# Recognizing a loop and a helix on a HicA family toxin

A protein site that mixes exposed hydrophobic side chains, open backbone and charged groups poses a problem of compensation. A binder gains by shielding the greasy parts from water, but must repay the hydrogen bonds lost by any polar group it buries. An antibody Fv faced such a site on a type II toxin-antitoxin system HicA family toxin. All structures and outcomes described here were computed, not measured.

Target sequence: MSTLTIDAGELTAAEIIDALEDGQRVVVRLEMLGGVHEVTLRHDGTTYYCDTPTTLHKHDSADEMRTCIERMGYGRD

Starting design: VH: QITLKESGPTLVKPTQTLTLTCTVSGFSLTDYSVHWIRQPPGKALEWLGVIYSDDKIYYNAAFMSRLTITKDNSKNQVVLTMNNMDPVDTATYYCARNDKHNHPIAYWGQGTLVTVSS VL: DIQMTQSPSSLSASVGDRVTITCKASQDIKIWLAWYQQKPGKAPKLLIYDASSRQTGVPDRFSGSGYGTDFTFTISSLQPEDIATYFCQQYKSIPGTFGQGTKLEIK

Residues are numbered sequentially along each chain, not by an antibody convention. Binder residues carry the prefix VH or VL.

In the starting model, VH Y52, VL Y91 and VL I94 gathered around the target loop running from M32 to G35. The first VL loop, CDR-L1, lay against target M72, at the end of a helix, and reached the acidic target D77. CDR-H3 met target H37, P53 and T54. Each candidate was made from the working design, the best so far, and compared with it.

## 1. VH N102R

By the model's reckoning, the VH N102R variant was about as good a binder as the starting design. The asparagine, in CDR-H3, had only grazed target M32, H37 and T54, and arginine likewise brushed H37 and T54. Its added length and charge found no firm partner, and the swap was not kept.

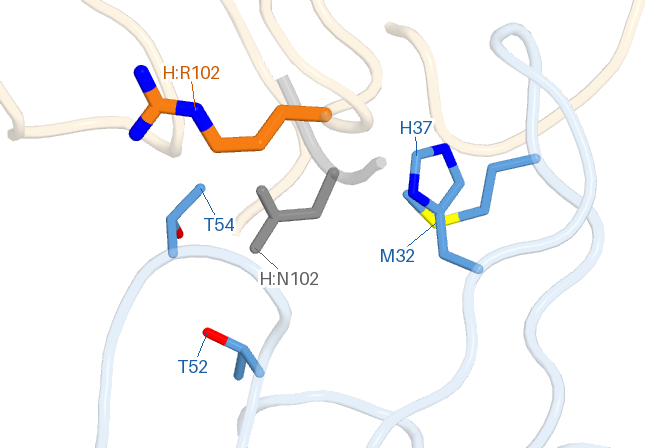
VH N102R near target M32, H37 and T54, with the old side chain gray, the new one orange and target residues blue. Each close-up shows one of several predicted models, with close polar atoms joined by dashes; a bond that most other predictions lack is treated as absent in the text.

## 2. VL I31F + VL W32Y

VL I31F + VL W32Y was expected to lower affinity for the target. Both original CDR-L1 residues had rested on target M72, and the tryptophan also covered target M32. The variant could not be placed reliably. Hydrophobic character alone may have been insufficient without the matching shape, but neither swap could be blamed individually. Both were dropped.

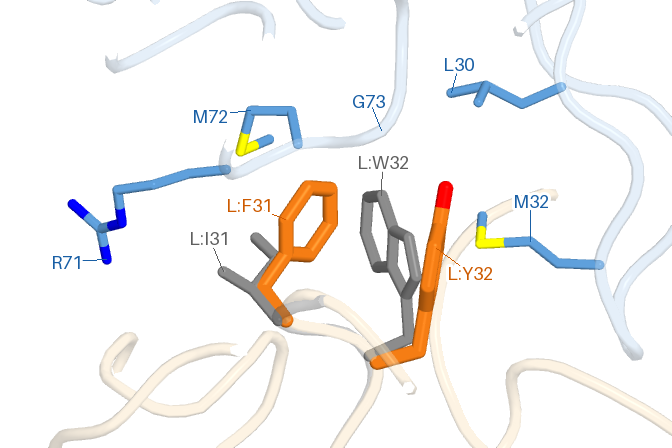
VL I31F + VL W32Y, overlaid on the earlier pose, near target L30, M32, R71 and M72.

## 3. VH N102S

It seemed that VH N102S left predicted affinity far higher. Where asparagine had made only glancing contact, serine hydrogen-bonded to the backbone of target V36 and settled against target H37. Its short side chain probably put a hydroxyl at a distance that suited the strand. Elsewhere, VH W47 gained contact with target L33, VL K30 with target M72, and VL W32 with target L30. This candidate became the working design.

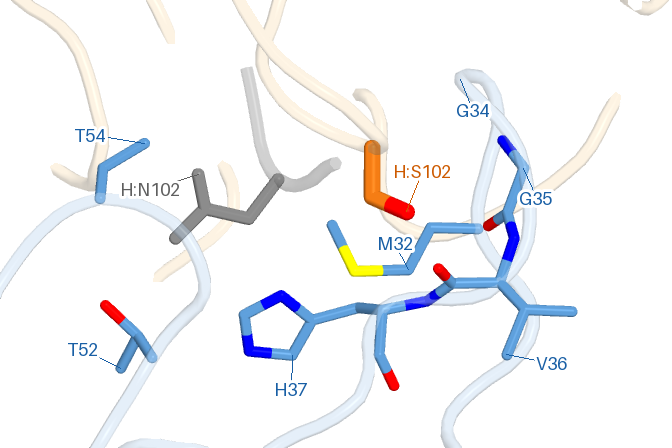
VH N102S beside target G35, V36 and H37.

## 4. VH H35G

The model rated the VH H35G variant a far weaker binder than the working design. The CDR-H1 histidine had pressed against target L33, and with glycine no dependable binding arrangement emerged. Deleting the side chain plausibly removed a wall of the pocket around that leucine. Histidine stayed.

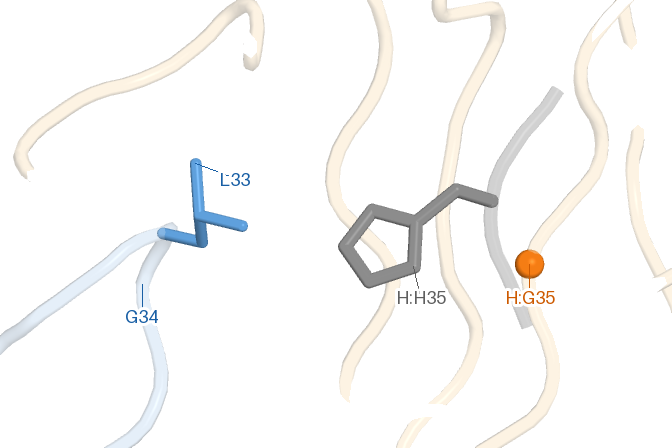
VH H35G beside target L33 and G34.

## 5. VH H101M + VL D28N

VH H101M + VL D28N was predicted to reduce affinity. Methionine lay against target P53, which histidine had only skimmed, and its backbone hydrogen-bonded to target H37. The VL swap removed a negative charge near target D77 and left no lasting contact.

Against these apparent local gains, target M72 lost its contact with VL K30 and its backbone hydrogen bond with VL W32. Those losses may have mattered more. The pair was set aside.

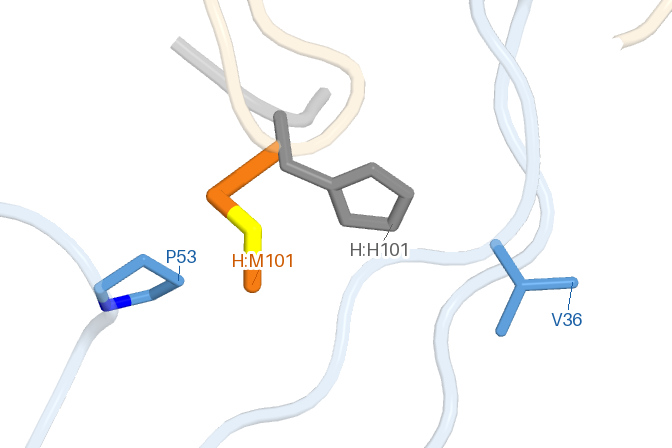
VH H101M near target V36 and P53.

## 6. VL Y91P

VL Y91P appeared to leave modelled affinity about where it was. Proline preserved the tyrosine's contact with target L33 and the hydrogen bond between their backbones, though it no longer reached target M32. The aromatic ring thus seemed dispensable at this CDR-L3 position. VH S102 and VH H103 also lost target contacts, and why that cost so little was unclear. The working design retained tyrosine.

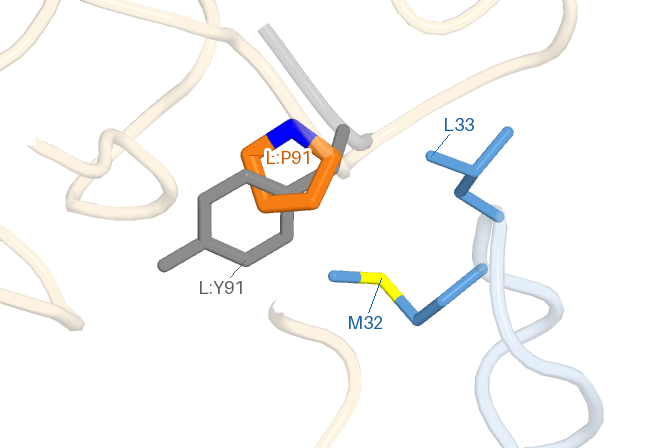
VL Y91P beside target M32 and L33.

## 7. VL G96Y

In the model's estimate, the VL G96Y variant bound far more weakly than the working design. Glycine had sat just within reach of target L33, and the tyrosine variant had no well-defined placement. A large ring probably crowded the space that received the leucine, or distorted CDR-L3. Glycine was retained.

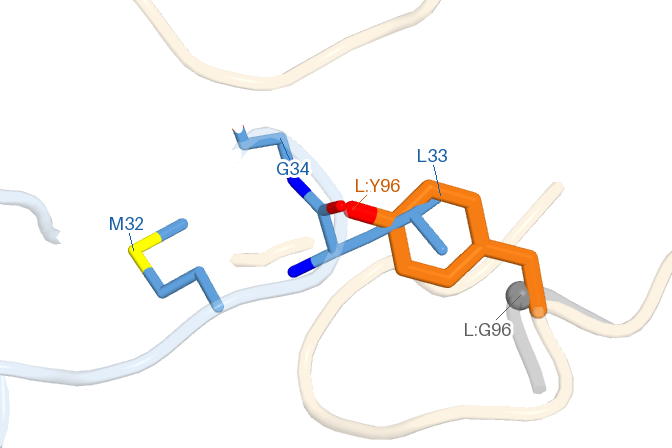
VL G96Y, overlaid on the earlier pose, near target M32, L33 and G34.

## 8. VH S102L + VL G96I

VH S102L + VL G96I was expected to lower affinity sharply. The model found no convincing complex. Leucine lacked the hydroxyl with which serine could bond to the backbone of target V36, while isoleucine added branched bulk beside target L33. Either change could have been damaging, and neither was carried forward.

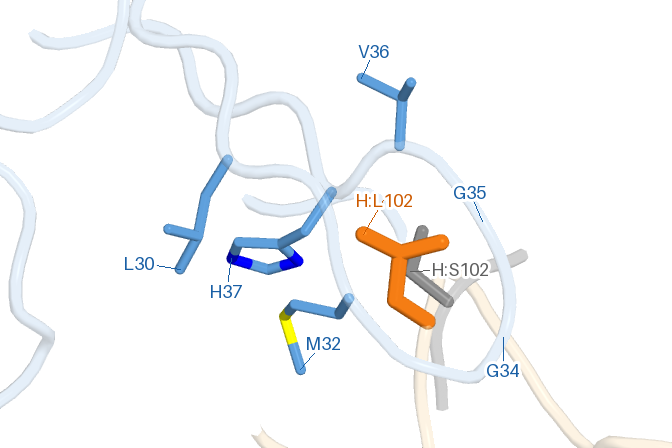
VH S102L, overlaid on the earlier pose, near target M32, G35, V36 and H37.

## 9. VL K92A

It seemed that VL K92A left computed affinity far lower. The lysine had made only faint contact with target E31, M32 and L33, yet the alanine variant could not be positioned with confidence. Such light contacts did not explain so large a loss, although a long, positive side chain may have suited the neighbourhood of acidic target E31. The swap was rejected.

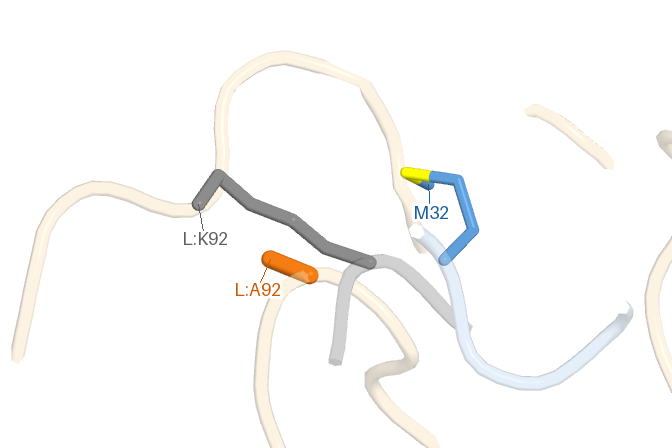
VL K92A near target M32.

## 10. VH H103N + VL G96D

By the model's reckoning, VH H103N + VL G96D made a much weaker binder than the working design. The histidine had leaned on target T54 and hydrogen-bonded to it, whereas the variant's contacts were too uncertain to read. Asparagine may have given up that fit, and aspartate may have forced a charge against hydrophobic target L33. Their effects could not be separated, and both were discarded.

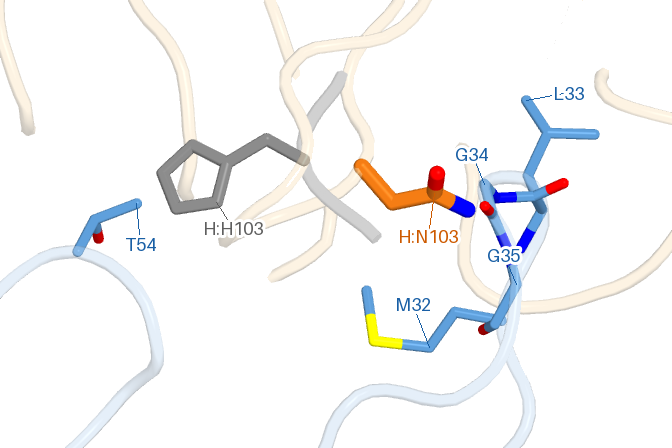
VH H103N, overlaid on the earlier pose, with target M32 through G35 and T54.

## 11. VL K30Y + VL K92R

VL K30Y + VL K92R was expected to raise affinity. Tyrosine gave up the lysine's salt bridge to target D77, but spread across target R71 as well as M72 and G73. Arginine replaced marginal contacts with packing against target L30 and a hydrogen bond to the backbone of target E31.

VL I31 also gained a backbone hydrogen bond with target R71, while VL Y67 lost its bond to target E70. A closer fit plausibly outweighed the salt bridge, though the credit could not be divided between the swaps. Both entered the working design.

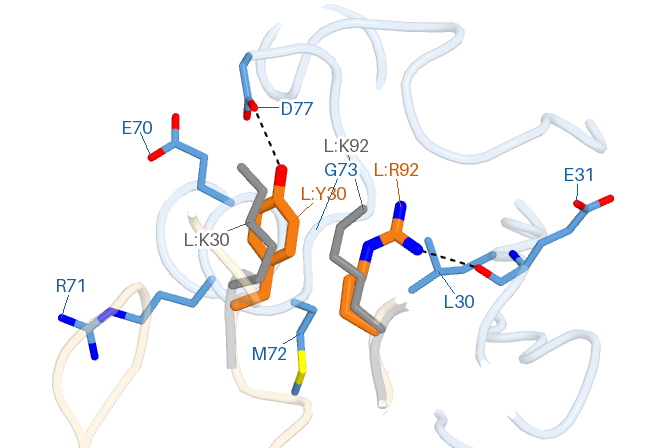
VL K30Y + VL K92R with target L30, E31, R71, M72, G73 and D77.

## 12. VL S93G

VL S93G seemed to leave predicted affinity essentially unchanged. Serine and glycine alike scarcely reached target L33, suggesting that the hydroxyl contributed little to recognition. The working design stayed as it was.

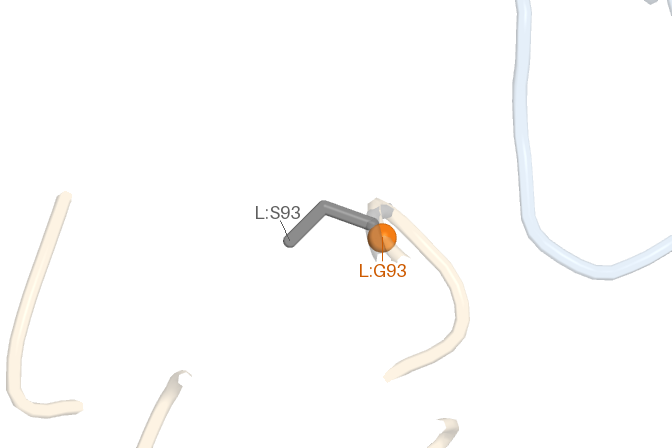
VL S93G, with no target residue near enough to be drawn.

## 13. VH N98S + VL Y30F

The model judged VH N98S + VL Y30F a weaker binder than the working design. Phenylalanine covered target R71, M72 and G73 just as tyrosine had. Serine lost the asparagine's slight contact with target G34, and VH S102 ceased to lie against target G35 and V36. A shift in CDR-H3 or the missing tyrosine hydroxyl could have been responsible. Neither swap was adopted.

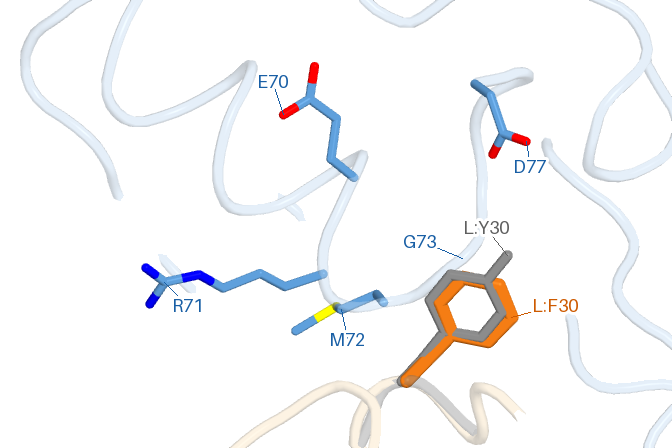
VL Y30F near target R71, M72, G73 and D77.

## 14. VL I31D

VL I31D was predicted to cause a large drop in affinity. Isoleucine had nestled against target R71 and M72, its backbone bonded to that of R71. With aspartate, the model settled on no credible arrangement. Burying a carboxylate against methionine was probably costly, even with an arginine nearby. Isoleucine remained.

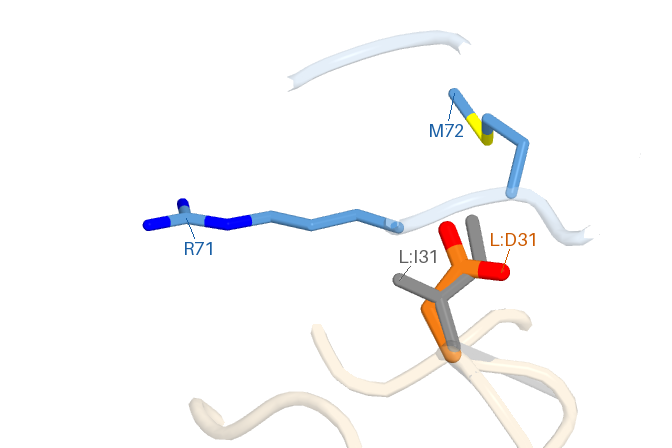
VL I31D, overlaid on the earlier pose, beside target R71 and M72.

## 15. VL I31L + VL Y91W

It appeared that VL I31L + VL Y91W left modelled affinity far lower. Leucine still met target M72 but lost both packing and backbone bonding with target R71. Tryptophan kept the tyrosine's hold on target L33 and added contact with target M32.

Among the neighbours, VL Y67 gained a bond to target R71, but VL W32 lost its bond to target M72, VL I94 parted from target L33, and VH S102 no longer rested on target V36. These conservative swaps together seemed to disturb a closely fitted surface, and were not kept.

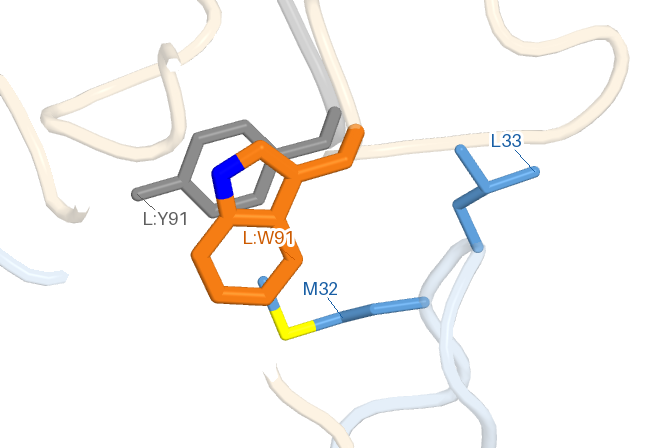
VL Y91W beside target M32 and L33.

## 16. VH Y58K + VL S93G

By the model's reckoning, VH Y58K + VL S93G gave a stronger binder than the working design. Neither tyrosine nor lysine at this CDR-H2 position engaged the target steadily, and glycine, like serine, only brushed target L33. VH S102 gained a hydrogen bond to the backbone of target H37 while losing packing on target G35 and V36, and VL D28 came near the like charge of target D77.

Because VL S93G alone had been neutral in the same background, the gain probably came from the lysine or the combination. The contacts offered no clear mechanism. Both swaps were carried forward.

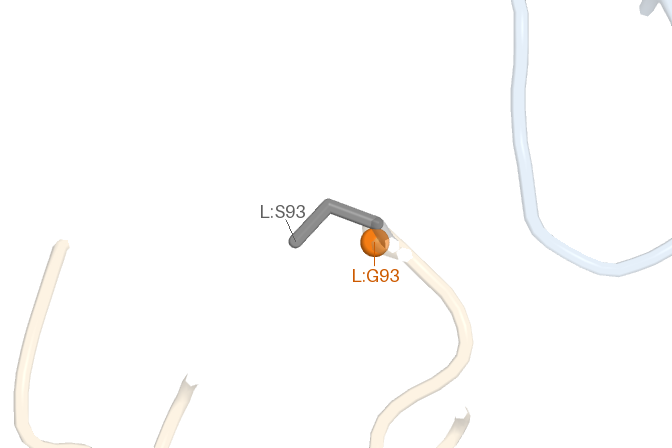
VL S93G, with no target residue within drawing range.

## 17. VL W32S

VL W32S was expected to lower affinity greatly. Tryptophan had spanned target L30, M32, H37 and M72 and hydrogen-bonded to the M72 backbone, whereas serine hardly reached M32. The bonds from VH S102 to target V36 and from VL I31 to target R71 also disappeared, and a new salt bridge between VH K58 and target E31 did not compensate. The broad indole apparently tied the loop and helix portions of the site together. Tryptophan was retained.

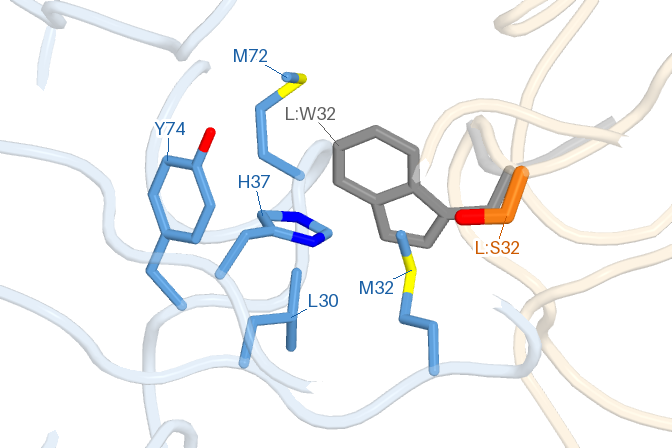
VL W32S among target L30, M32, H37, M72 and Y74.

## The resulting design

Candidate 16 ranked best overall and was predicted to bind far better than the start. It carried VH Y58K + VH N102S + VL K30Y + VL K92R + VL S93G, and its interface was modelled with confidence.

Final design: VH: QITLKESGPTLVKPTQTLTLTCTVSGFSLTDYSVHWIRQPPGKALEWLGVIYSDDKIKYNAAFMSRLTITKDNSKNQVVLTMNNMDPVDTATYYCARNDKHSHPIAYWGQGTLVTVSS VL: DIQMTQSPSSLSASVGDRVTITCKASQDIYIWLAWYQQKPGKAPKLLIYDASSRQTGVPDRFSGSGYGTDFTFTISSLQPEDIATYFCQQYRGIPGTFGQGTKLEIK

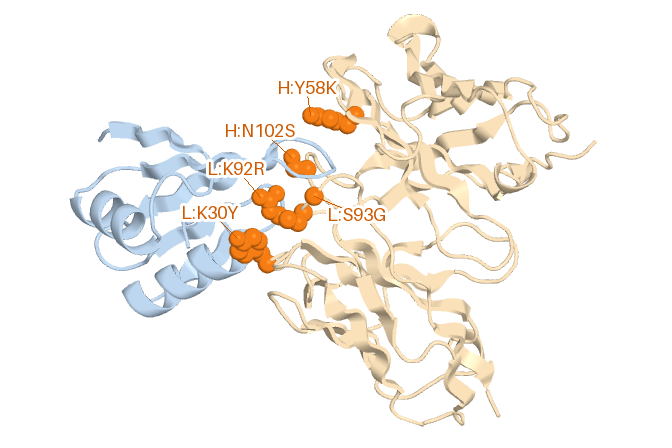
The whole final complex, with the target pale blue, the binder pale orange and side chains that differ from the start as orange spheres.

## What this target asked of a binder

The predictions favored a close enclosure for target L33, built from VH H35, VH W47, VL Y91 and VL I94, with VH Y52 bonding to the leucine's backbone. Along the adjoining target G35, V36 and H37, they favored a small hydrogen-bonding side chain, serine, at VH 102. On the helix side they favored a broad indole at VL 32 and isoleucine at VL 31 to cover target M72 and its neighbours.

Tyrosine at VL 30 and arginine at VL 92 were favored as a pair, and VL 92 appeared to need a long, basic residue. Lysine at VH 58 helped in company with glycine at VL 93, without any steady contact of its own.

The predictions argued against cutting back VH H35, VL W32 or the basic residue at VL 92, and against a negative charge at VL 31. VL 96 seemed best left as glycine, since every candidate with a side chain there fared far worse, although only tyrosine was tried alone. Overall, the favored binder fitted hydrophobic side chains around the target's leucines and methionines, left room for its loop, and supplied hydrogen-bond partners to the backbone it covered.